Scientist: An arginine juts from a helical face of the target, flanked by isoleucines. What protein is this, and what are we pairing it with?

Colleague: It is small ribosomal subunit protein bS20 from Verrucomicrobiota, and the binder is a nanobody. Structures and outcomes alike are computed, not measured, with each effect inferred by comparing predicted interfaces.

Scientist: The target reads: MANTKSAAKRSRQSLARAHQNRSVRTRLRTLQKRVHSTAKPDAEQIRSLISALDKAAKRGIIHRNAADRRKARLNAFIASGGRK

The starting nanobody, numbered sequentially along its chain, reads: QVQLQESGGGLVQAGGSLRLSCAASGSISSNYSMGWYRQAPGKQREFVAISYRRYTFYAGSVKGRFTISRDNAKNTVYLQMNSLEPEDTAVYYCNVFDSSSNYWGQGTQVTVSA

The predicted pose of the binder on its target:
């Protein structure tokens, strides 16, 4: 092995990034579920979900296409008048 | 604290147009939303439109007839209301959502006569 300390450091950094990415994805799912469970989504819910999607896409945590699909779903949900 | 001033309401015949304005002043962050809600007599307040960053969203009942726009330099939101119908009669409220707080204007009356 070339350098055990360097390999261990890279492994810890990779695990930390994977954990952060999973945490962000979990938060996105939670925000989206909360919005779609609301009878009449409000400005806080809309702003929070859009902001989180844009931030995650900018960081490369989710693909831009996935962020765009989620925004299109939000737009359709709002146009339908929310959950009945 | 955020203060909101609406203007542009009034009486209009069906098929007509109105443009609402709402100026925000006070302590506002760089990451706020502005929007419009309305409340008809005897009904619950309902969502009309919201502007956040480059995104706009509309209630289905106004989509295609109403256009929200925003001048960030003036912290002002506009609602262009075209093809107005009597069912659009309501008090229209400006909303700002900033830093976990909602701010509301006093409202401006829009009345659409048949």
């Amino acid at each position: 092995m070339a350098n055990t300390k360097s390999a261990a450091k890279r492994s810890r950094q990779s695990l930390a990034r994977a954990h952060q990415n999973r945490s962000v994805r979990t938060r996105l799912r939670t925000l989206q579920k909360r919005v779609h469970s609301t009878a009449k989504p409000d400005a806080e819910q809309i702003r929070s979900l859009i902001s989180a999607l844009d931030k995650a896409a900018k960081r490369g945590i989710i693909h831009r296409n996935a962020a765009d699909r989620r925004k299109a779903r939000l737009n359709a949900f709002i146009a339908s008048g929310g959950r009945k | 604290q955020v203060q909101l001033q609406e203007s542009g309401g009034g009486l209009v015949q069906a098929g007509g147009s109105l443009r609402l304005s709402c100026a925000a002043s006070g302590s506002i962050s760089s990451n706020y939303s502005m929007g419009w809600y309305r409340q008809a007599p005897g009904k619950q307040r309902e969502f009309v439109a919201i502007s956040y960053r480059r995104y706009t969203f509309y209630a289905g009942s106004v989509k295609g007839r109403f256009t929200i726009s925003r001048d960030n330099a003036k912290n002002t939101v506009y609602l262009q209301m075209n093809s107005l119908e009597p069912e659009d009669t309501a008090v229209y409220y400006c909303n700002v959502f900033d830093s976990s707080s909602n701010y509301w204007g006093q409202g401006t009356q829009v009345t659409v006569s048949a």

The binder's Tyr55, in CDR2, lies against target Ile50, Asp54 and Lys71, hydrogen-bonding to the latter two. Is predicted binding better after Tyr55Arg, or not?

Colleague: Not. It's worse, with no reliable pose. Arginine probably replaces the ring's packing poorly and brings positive charge near target Lys71.

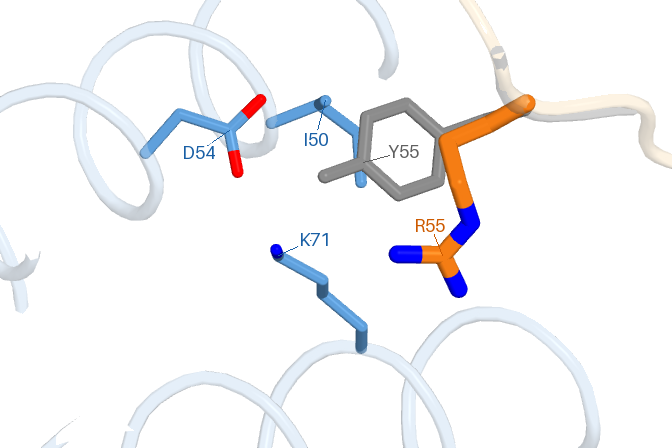
Tyr55Arg overlaid on the parent pose near target Ile50, Asp54 and Lys71, with the old side chain gray, the new orange and target residues blue. The close-ups each come from a single predicted structure, whose polar contacts are dashed; the discussion ignores those that don't recur across predictions.

Scientist: In CDR1, binder Asn31 makes a backbone hydrogen bond to target Arg47, while binder Arg53 salt-bridges target Asp54. True or false: Asn31Phe + Arg53Tyr strengthens modelled binding.

Colleague: False; it gets weaker, and the placement is uncertain. Tyrosine cannot keep that salt bridge, though either mutation could be responsible.

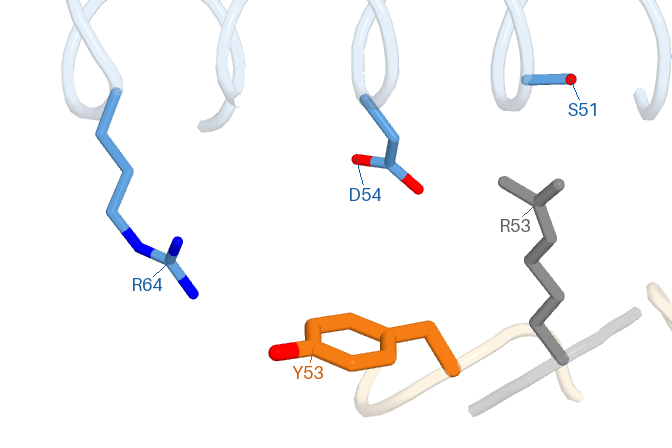
Arg53Tyr beside target Ser51, Asp54 and Arg64.

Scientist: Binder Phe57 covers target Ile46, Ile50, Leu74, Asn75 and Ile78. In the model, does Asn31Ser + Phe57Ser tighten or loosen the complex?

Colleague: It loosens it, leaving no dependable pose. A polar serine may suit that greasy patch poorly, but position 31 changes too.

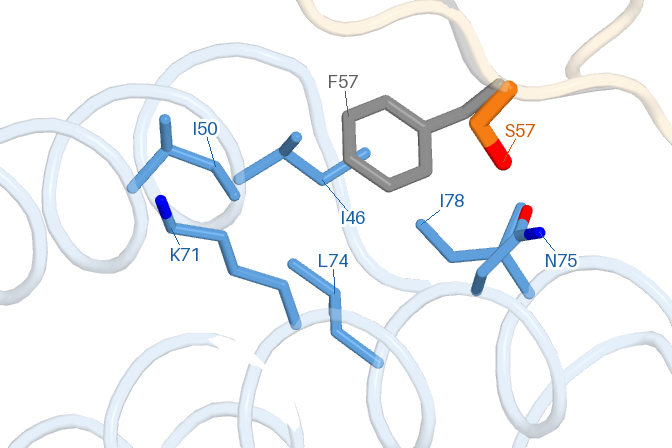
Phe57Ser overlaid on the parent pose near target Ile46, Leu74 and Ile78.

Scientist: Binder Ser100, in CDR3, has no steady contact. Does Phe57Ala + Ser100Asn strengthen the predicted hold on the target?

Colleague: Yes, greatly, and this becomes the parent sequence. Ala57 packs only against target Ile78, and Asn100 grazes target Arg47. Binder Tyr55 gains target Ile46 and Leu74 and trades its hydrogen bond with Asp54 for one with Asn75. Binder Arg54 also leaves the like charge of target Lys71. Perhaps alanine makes room for the neighboring ring, though neither mutation appears alone.

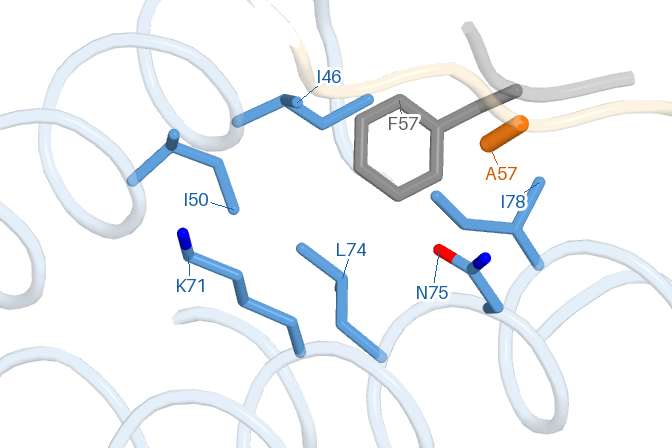
Phe57Ala among target Ile46, Ile50, Leu74 and Ile78.

Scientist: So binder Tyr55 now spans the hydrophobic patch, and binder Thr56 makes a backbone hydrogen bond to target Asn75. What happens to binding with Tyr55Phe + Thr56Ile?

Colleague: It is predicted to go up, and both mutations join the parent sequence. Phe55 gives up the hydrogen bond but adds target Ile78, while Ile56 keeps the backbone bond. A fully nonpolar ring plausibly suits this patch, although Ile56 may contribute.

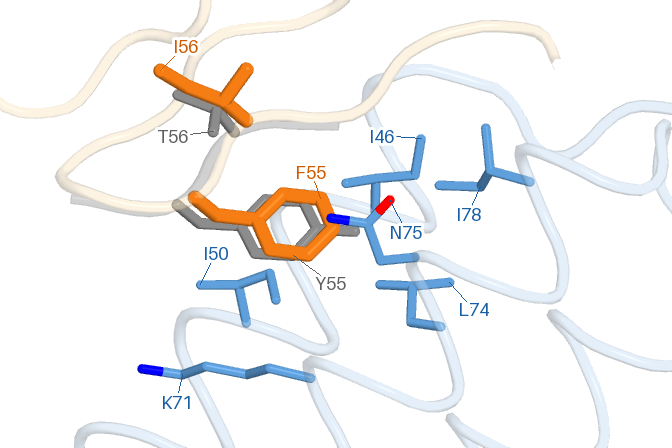
Tyr55Phe + Thr56Ile near target Ile46, Leu74, Asn75 and Ile78.

Scientist: Binder Phe55 contacts target Ile46, Ile50, Lys71, Leu74, Asn75 and Ile78, while binder Tyr58 brushes target Ile78 and Ala79. Is modelled binding better after Phe55Lys + Tyr58His?

Colleague: No, it's far worse, with no trustworthy pose. Putting a charge into the hydrophobic patch is the likelier cause.

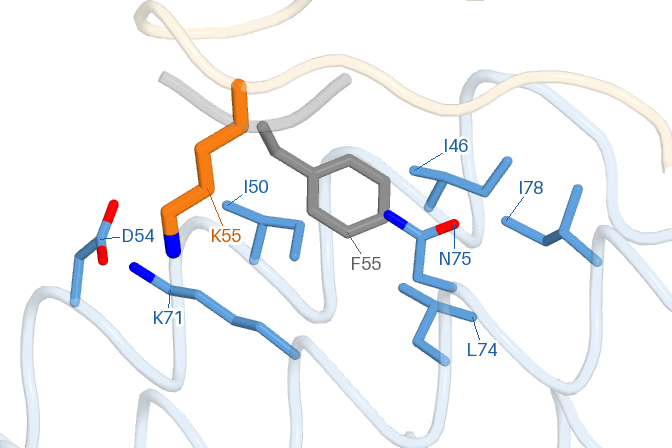
Phe55Lys overlaid on the parent pose near target Ile50, Lys71 and Leu74.

Scientist: Binder Arg53 still pairs with target Asp54, and binder Ala59 skims target Ile78 and Ala79. True or false: Arg53Val + Ala59His improves predicted binding.

Colleague: False; it weakens. Val53 makes no lasting contact, and His59 adds only a light touch on target Gly81. The lost salt bridge probably matters more.

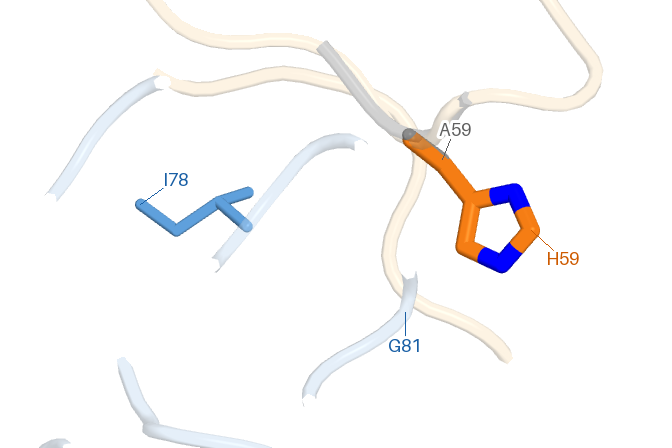
Ala59His beside target Ile78 and Gly81.

Scientist: Binder Ser99, in CDR3, makes no consistent contact. Does Ser99Gly tighten or loosen the modelled complex?

Colleague: Neither; it is essentially unchanged, so the parent sequence stays. Gly99 only grazes target Arg47, suggesting this position contributes little.

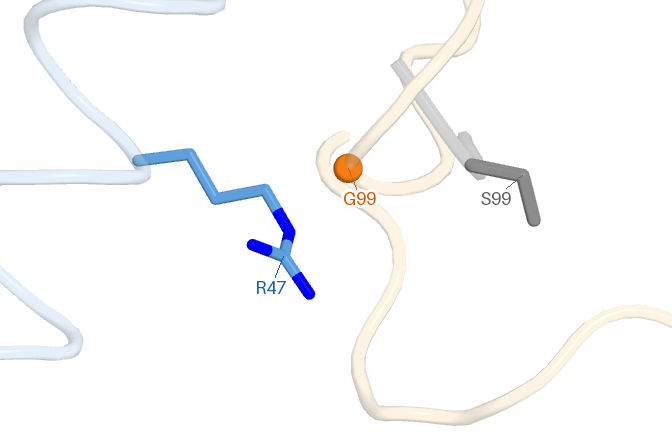
Ser99Gly near target Arg47.

Scientist: Binder Phe55 covers the patch, with binder Ala57 against target Ile78. Does Phe55Tyr + Ala57Val strengthen the computed hold?

Colleague: No, it gets much weaker. Val57 adds target Asn75, but Tyr55 hydrogen-bonds to that residue while losing target Ile46 and Ile78. Binder Ile56 loses its backbone bond too. Since tyrosine covers target Ile46 when paired with alanine, the branched valine may be crowding it.

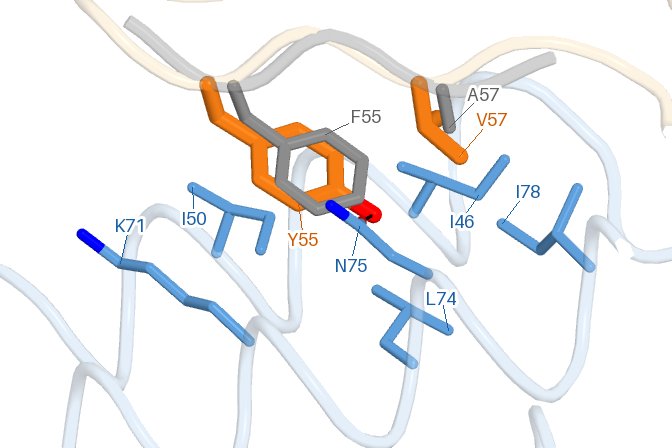
Phe55Tyr + Ala57Val near target Ile46, Asn75 and Ile78.

Scientist: Binder Tyr32 lightly touches target Arg47, and binder Ala57 rests on target Ile78. What happens with Tyr32Gln + Ala57Met?

Colleague: Predicted binding falls sharply, and no clear pose emerges. Methionine may be too long beside binder Phe55, though losing the CDR1 ring could also hurt.

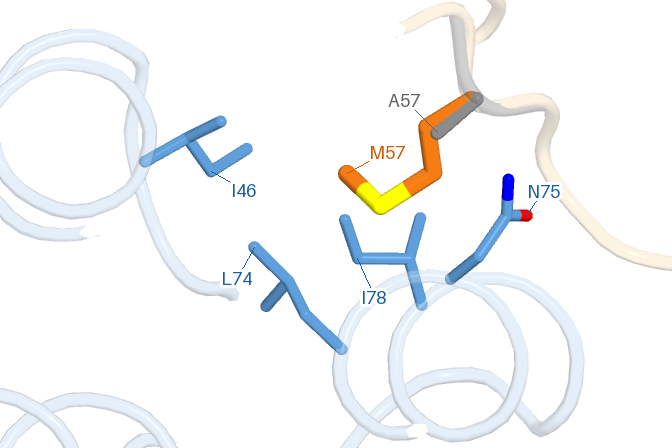
Ala57Met overlaid on the parent pose near target Leu74, Asn75 and Ile78.

Scientist: Binder Ser33, in CDR1, just reaches target Ala43. Is predicted binding better after Ser33Lys, or not?

Colleague: Not. It's much worse. Lys33 packs against target Ile50 and salt-bridges target Asp54, but the pose shifts. Binder Asn31 loses its bond to target Arg47, and the binder's own Ile50 leaves target Ala43 and Ile46. The new ion pair apparently cannot repay that disruption.

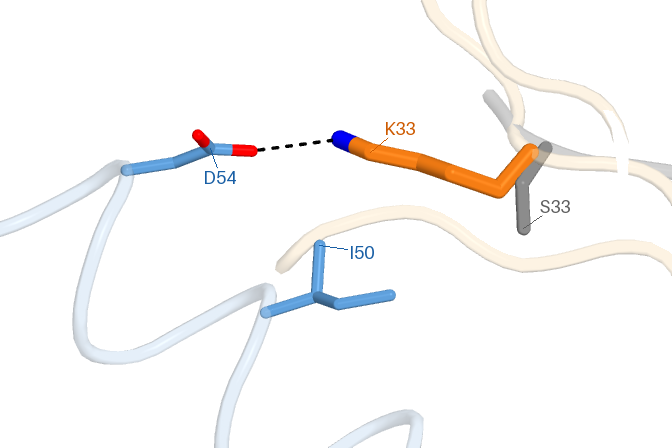
Ser33Lys near target Ile50 and Asp54, with the old binder overlaid on the new pose.

Scientist: Binder Tyr52 lies across target Arg47, Ile50 and Ser51, next to Phe55 on its patch. True or false: Tyr52Arg + Phe55Lys strengthens modelled binding.

Colleague: False; it gets far weaker, without a credible pose. Two rings become positive side chains near target Arg47 and Lys71, probably combining lost packing with repulsion.

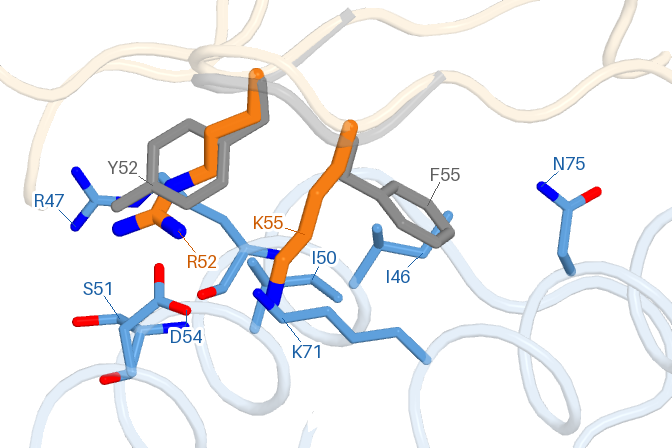
Tyr52Arg + Phe55Lys overlaid on the parent pose near target Arg47, Ile50 and Lys71.

Scientist: Binder Ala57 meets target Ile78, and binder Asn95 brushes target Ala43. In the model, does Ala57Pro + Asn95Val tighten or loosen the complex?

Colleague: It loosens it greatly, and the pose is unreliable. Proline could distort the strand beside the backbone bond from binder Ile56, but Val95 may share the blame.

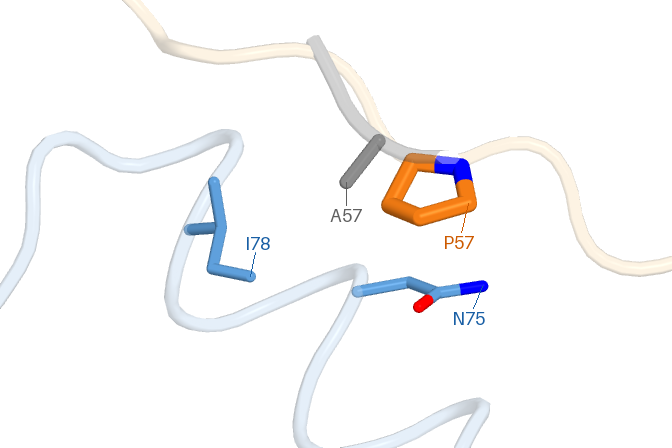
Ala57Pro beside target Asn75 and Ile78.

Scientist: Binder Asn31 has its backbone hydrogen bond to target Arg47. Does Asn31Asp strengthen the predicted hold?

Colleague: Yes, and it enters the parent sequence. Asp31 keeps that bond and adds a salt bridge to the same arginine. Aspartate is nearly the shape of asparagine, so it likely supplies the opposite charge without disturbing the fit.

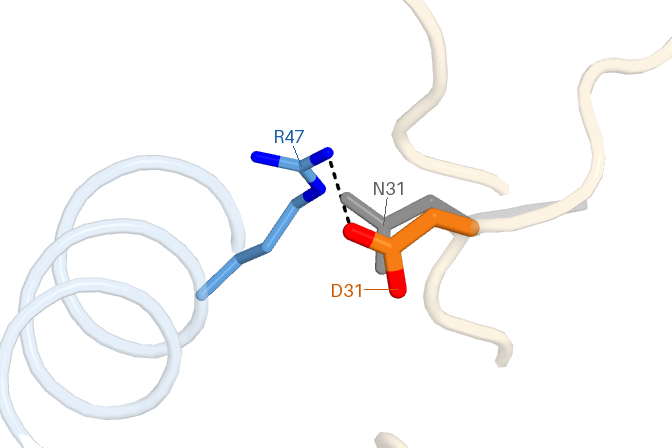
Asn31Asp beside target Arg47.

Scientist: Binder Ser33 skims target Ala43, and binder Ala57 sits against target Ile78. What happens with Ser33Ala + Ala57Ser?

Colleague: Modelled binding goes down. Ala33 packs against target Arg47, while Ser57 keeps target Ile78 and hydrogen-bonds to Asn75. Those contacts don't explain the decline; burying a hydroxyl may carry a cost.

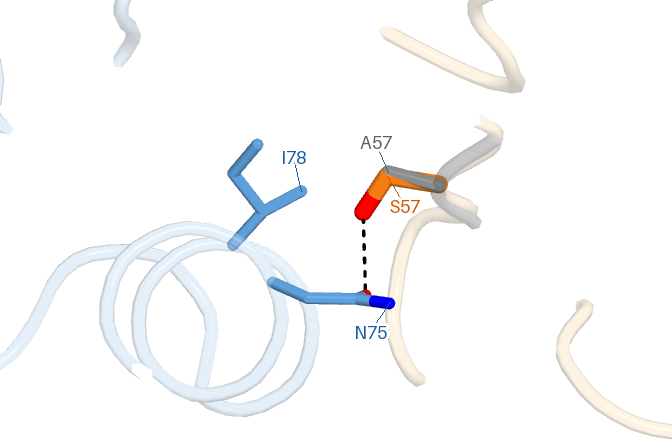
Ala57Ser beside target Asn75 and Ile78.

Scientist: Binder Tyr52 reaches target Ser51 as well as Arg47 and Ile50, and binder Phe55 spans the patch. Is computed binding better after Tyr52Phe + Phe55Met?

Colleague: No, it's far worse. Phe52 loses target Ser51, and Met55 keeps only target Ile50, Leu74 and Asn75. Both cover less surface, which suggests that being hydrophobic is not enough.

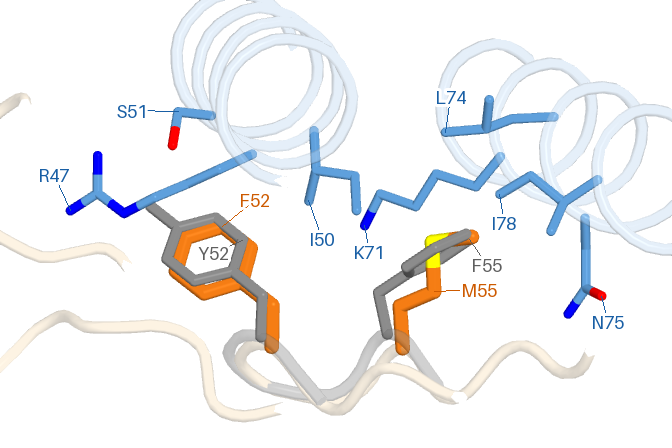
Tyr52Phe + Phe55Met near target Arg47, Ile50, Ser51 and Leu74.

Scientist: Binder Tyr52 leans on target Arg47, while binder Tyr58 grazes target Ile78 and Ala79. True or false: Tyr52Asp + Tyr58His improves predicted binding.

Colleague: False; it weakens greatly, with no settled pose. Aspartate might attract the arginine, but probably cannot replace a ring against target Ile50. His58 could also contribute.

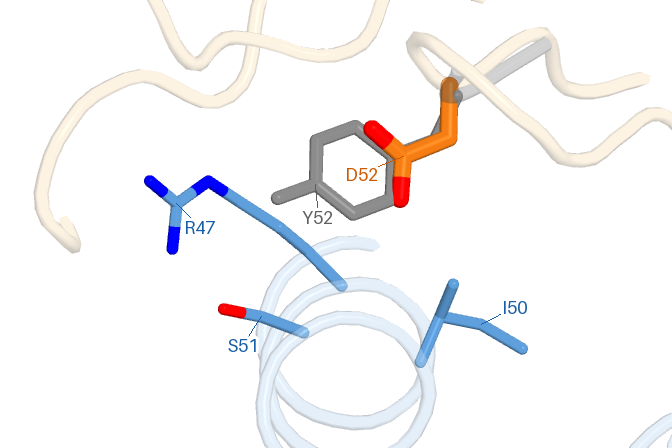
Tyr52Asp overlaid on the parent pose near target Arg47, Ile50 and Ser51.

Scientist: Binder Tyr52 and Phe55 both contact target Ile50. Does Tyr52Trp + Phe55Leu tighten or loosen the modelled complex?

Colleague: It loosens it considerably, and the placement is doubtful. Tryptophan may be too bulky, or leucine too small to span the patch; this mutant cannot separate the two.

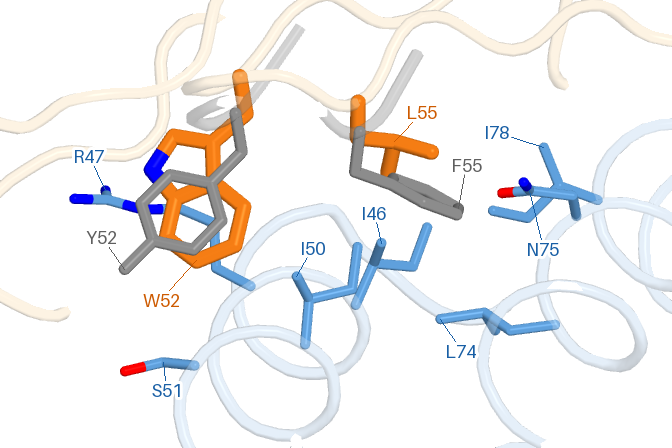
Tyr52Trp + Phe55Leu near target Arg47, Ile50, Leu74 and Ile78.

Scientist: Binder Asn102, in CDR3, makes slight contact with target Ala43. Does Asn102Leu strengthen the computed hold?

Colleague: No, it gets much weaker. Leu102 packs against target Ala79, and the binder adopts a different pose. An extra hydrophobic side chain may encourage a poorer arrangement.

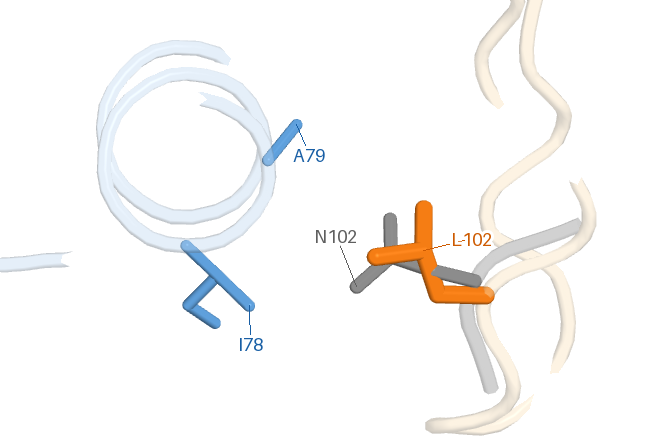
Asn102Leu near target Ile78 and Ala79, with the old binder overlaid on the new pose.

Scientist: Which design comes out best overall?

Colleague: The one carrying Asn31Asp + Tyr55Phe + Thr56Ile + Phe57Ala + Ser100Asn. It is predicted to bind far better than the starting nanobody, with a confidently modelled interface.

Its sequence is: QVQLQESGGGLVQAGGSLRLSCAASGSISSDYSMGWYRQAPGKQREFVAISYRRFIAYAGSVKGRFTISRDNAKNTVYLQMNSLEPEDTAVYYCNVFDSNSNYWGQGTQVTVSA

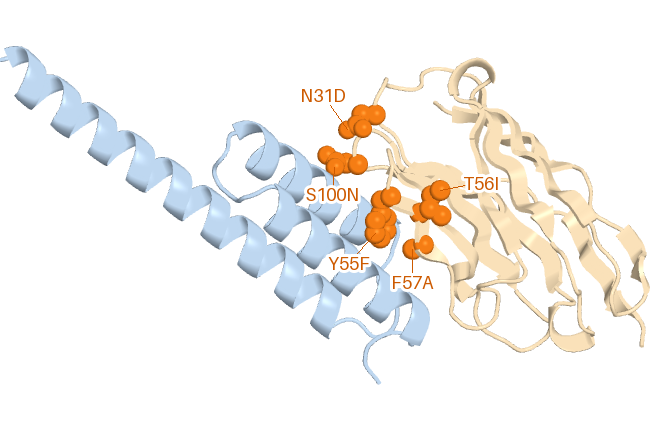
The whole final complex, with the target pale blue, the binder pale orange and side chains that differ from the start as orange spheres.

Scientist: What does this target want from a binder?

Colleague: The predictions favor a phenylalanine at binder position 55, spread over target Ile46, Ile50, Leu74 and Ile78, with a small, nonpolar alanine at 57. They favor tyrosine at 52 across target Arg47, Ile50 and Ser51. Opposite charges complete the fit: binder Asp31 for target Arg47, and binder Arg53 for target Asp54.

Backbone hydrogen bonds join binder Ile56 to target Asn75 and binder Gly60 to target Ala79, while binder Phe47, Ile50 and Phe97 supply further packing.

The predictions disfavor charged or nonaromatic replacements at 52 and 55, and bulk, proline or a hydroxyl at 57, though most of that evidence comes from paired mutations. They also disfavor lysine at 33 and leucine at 102, each of which gains a contact at the expense of the pose.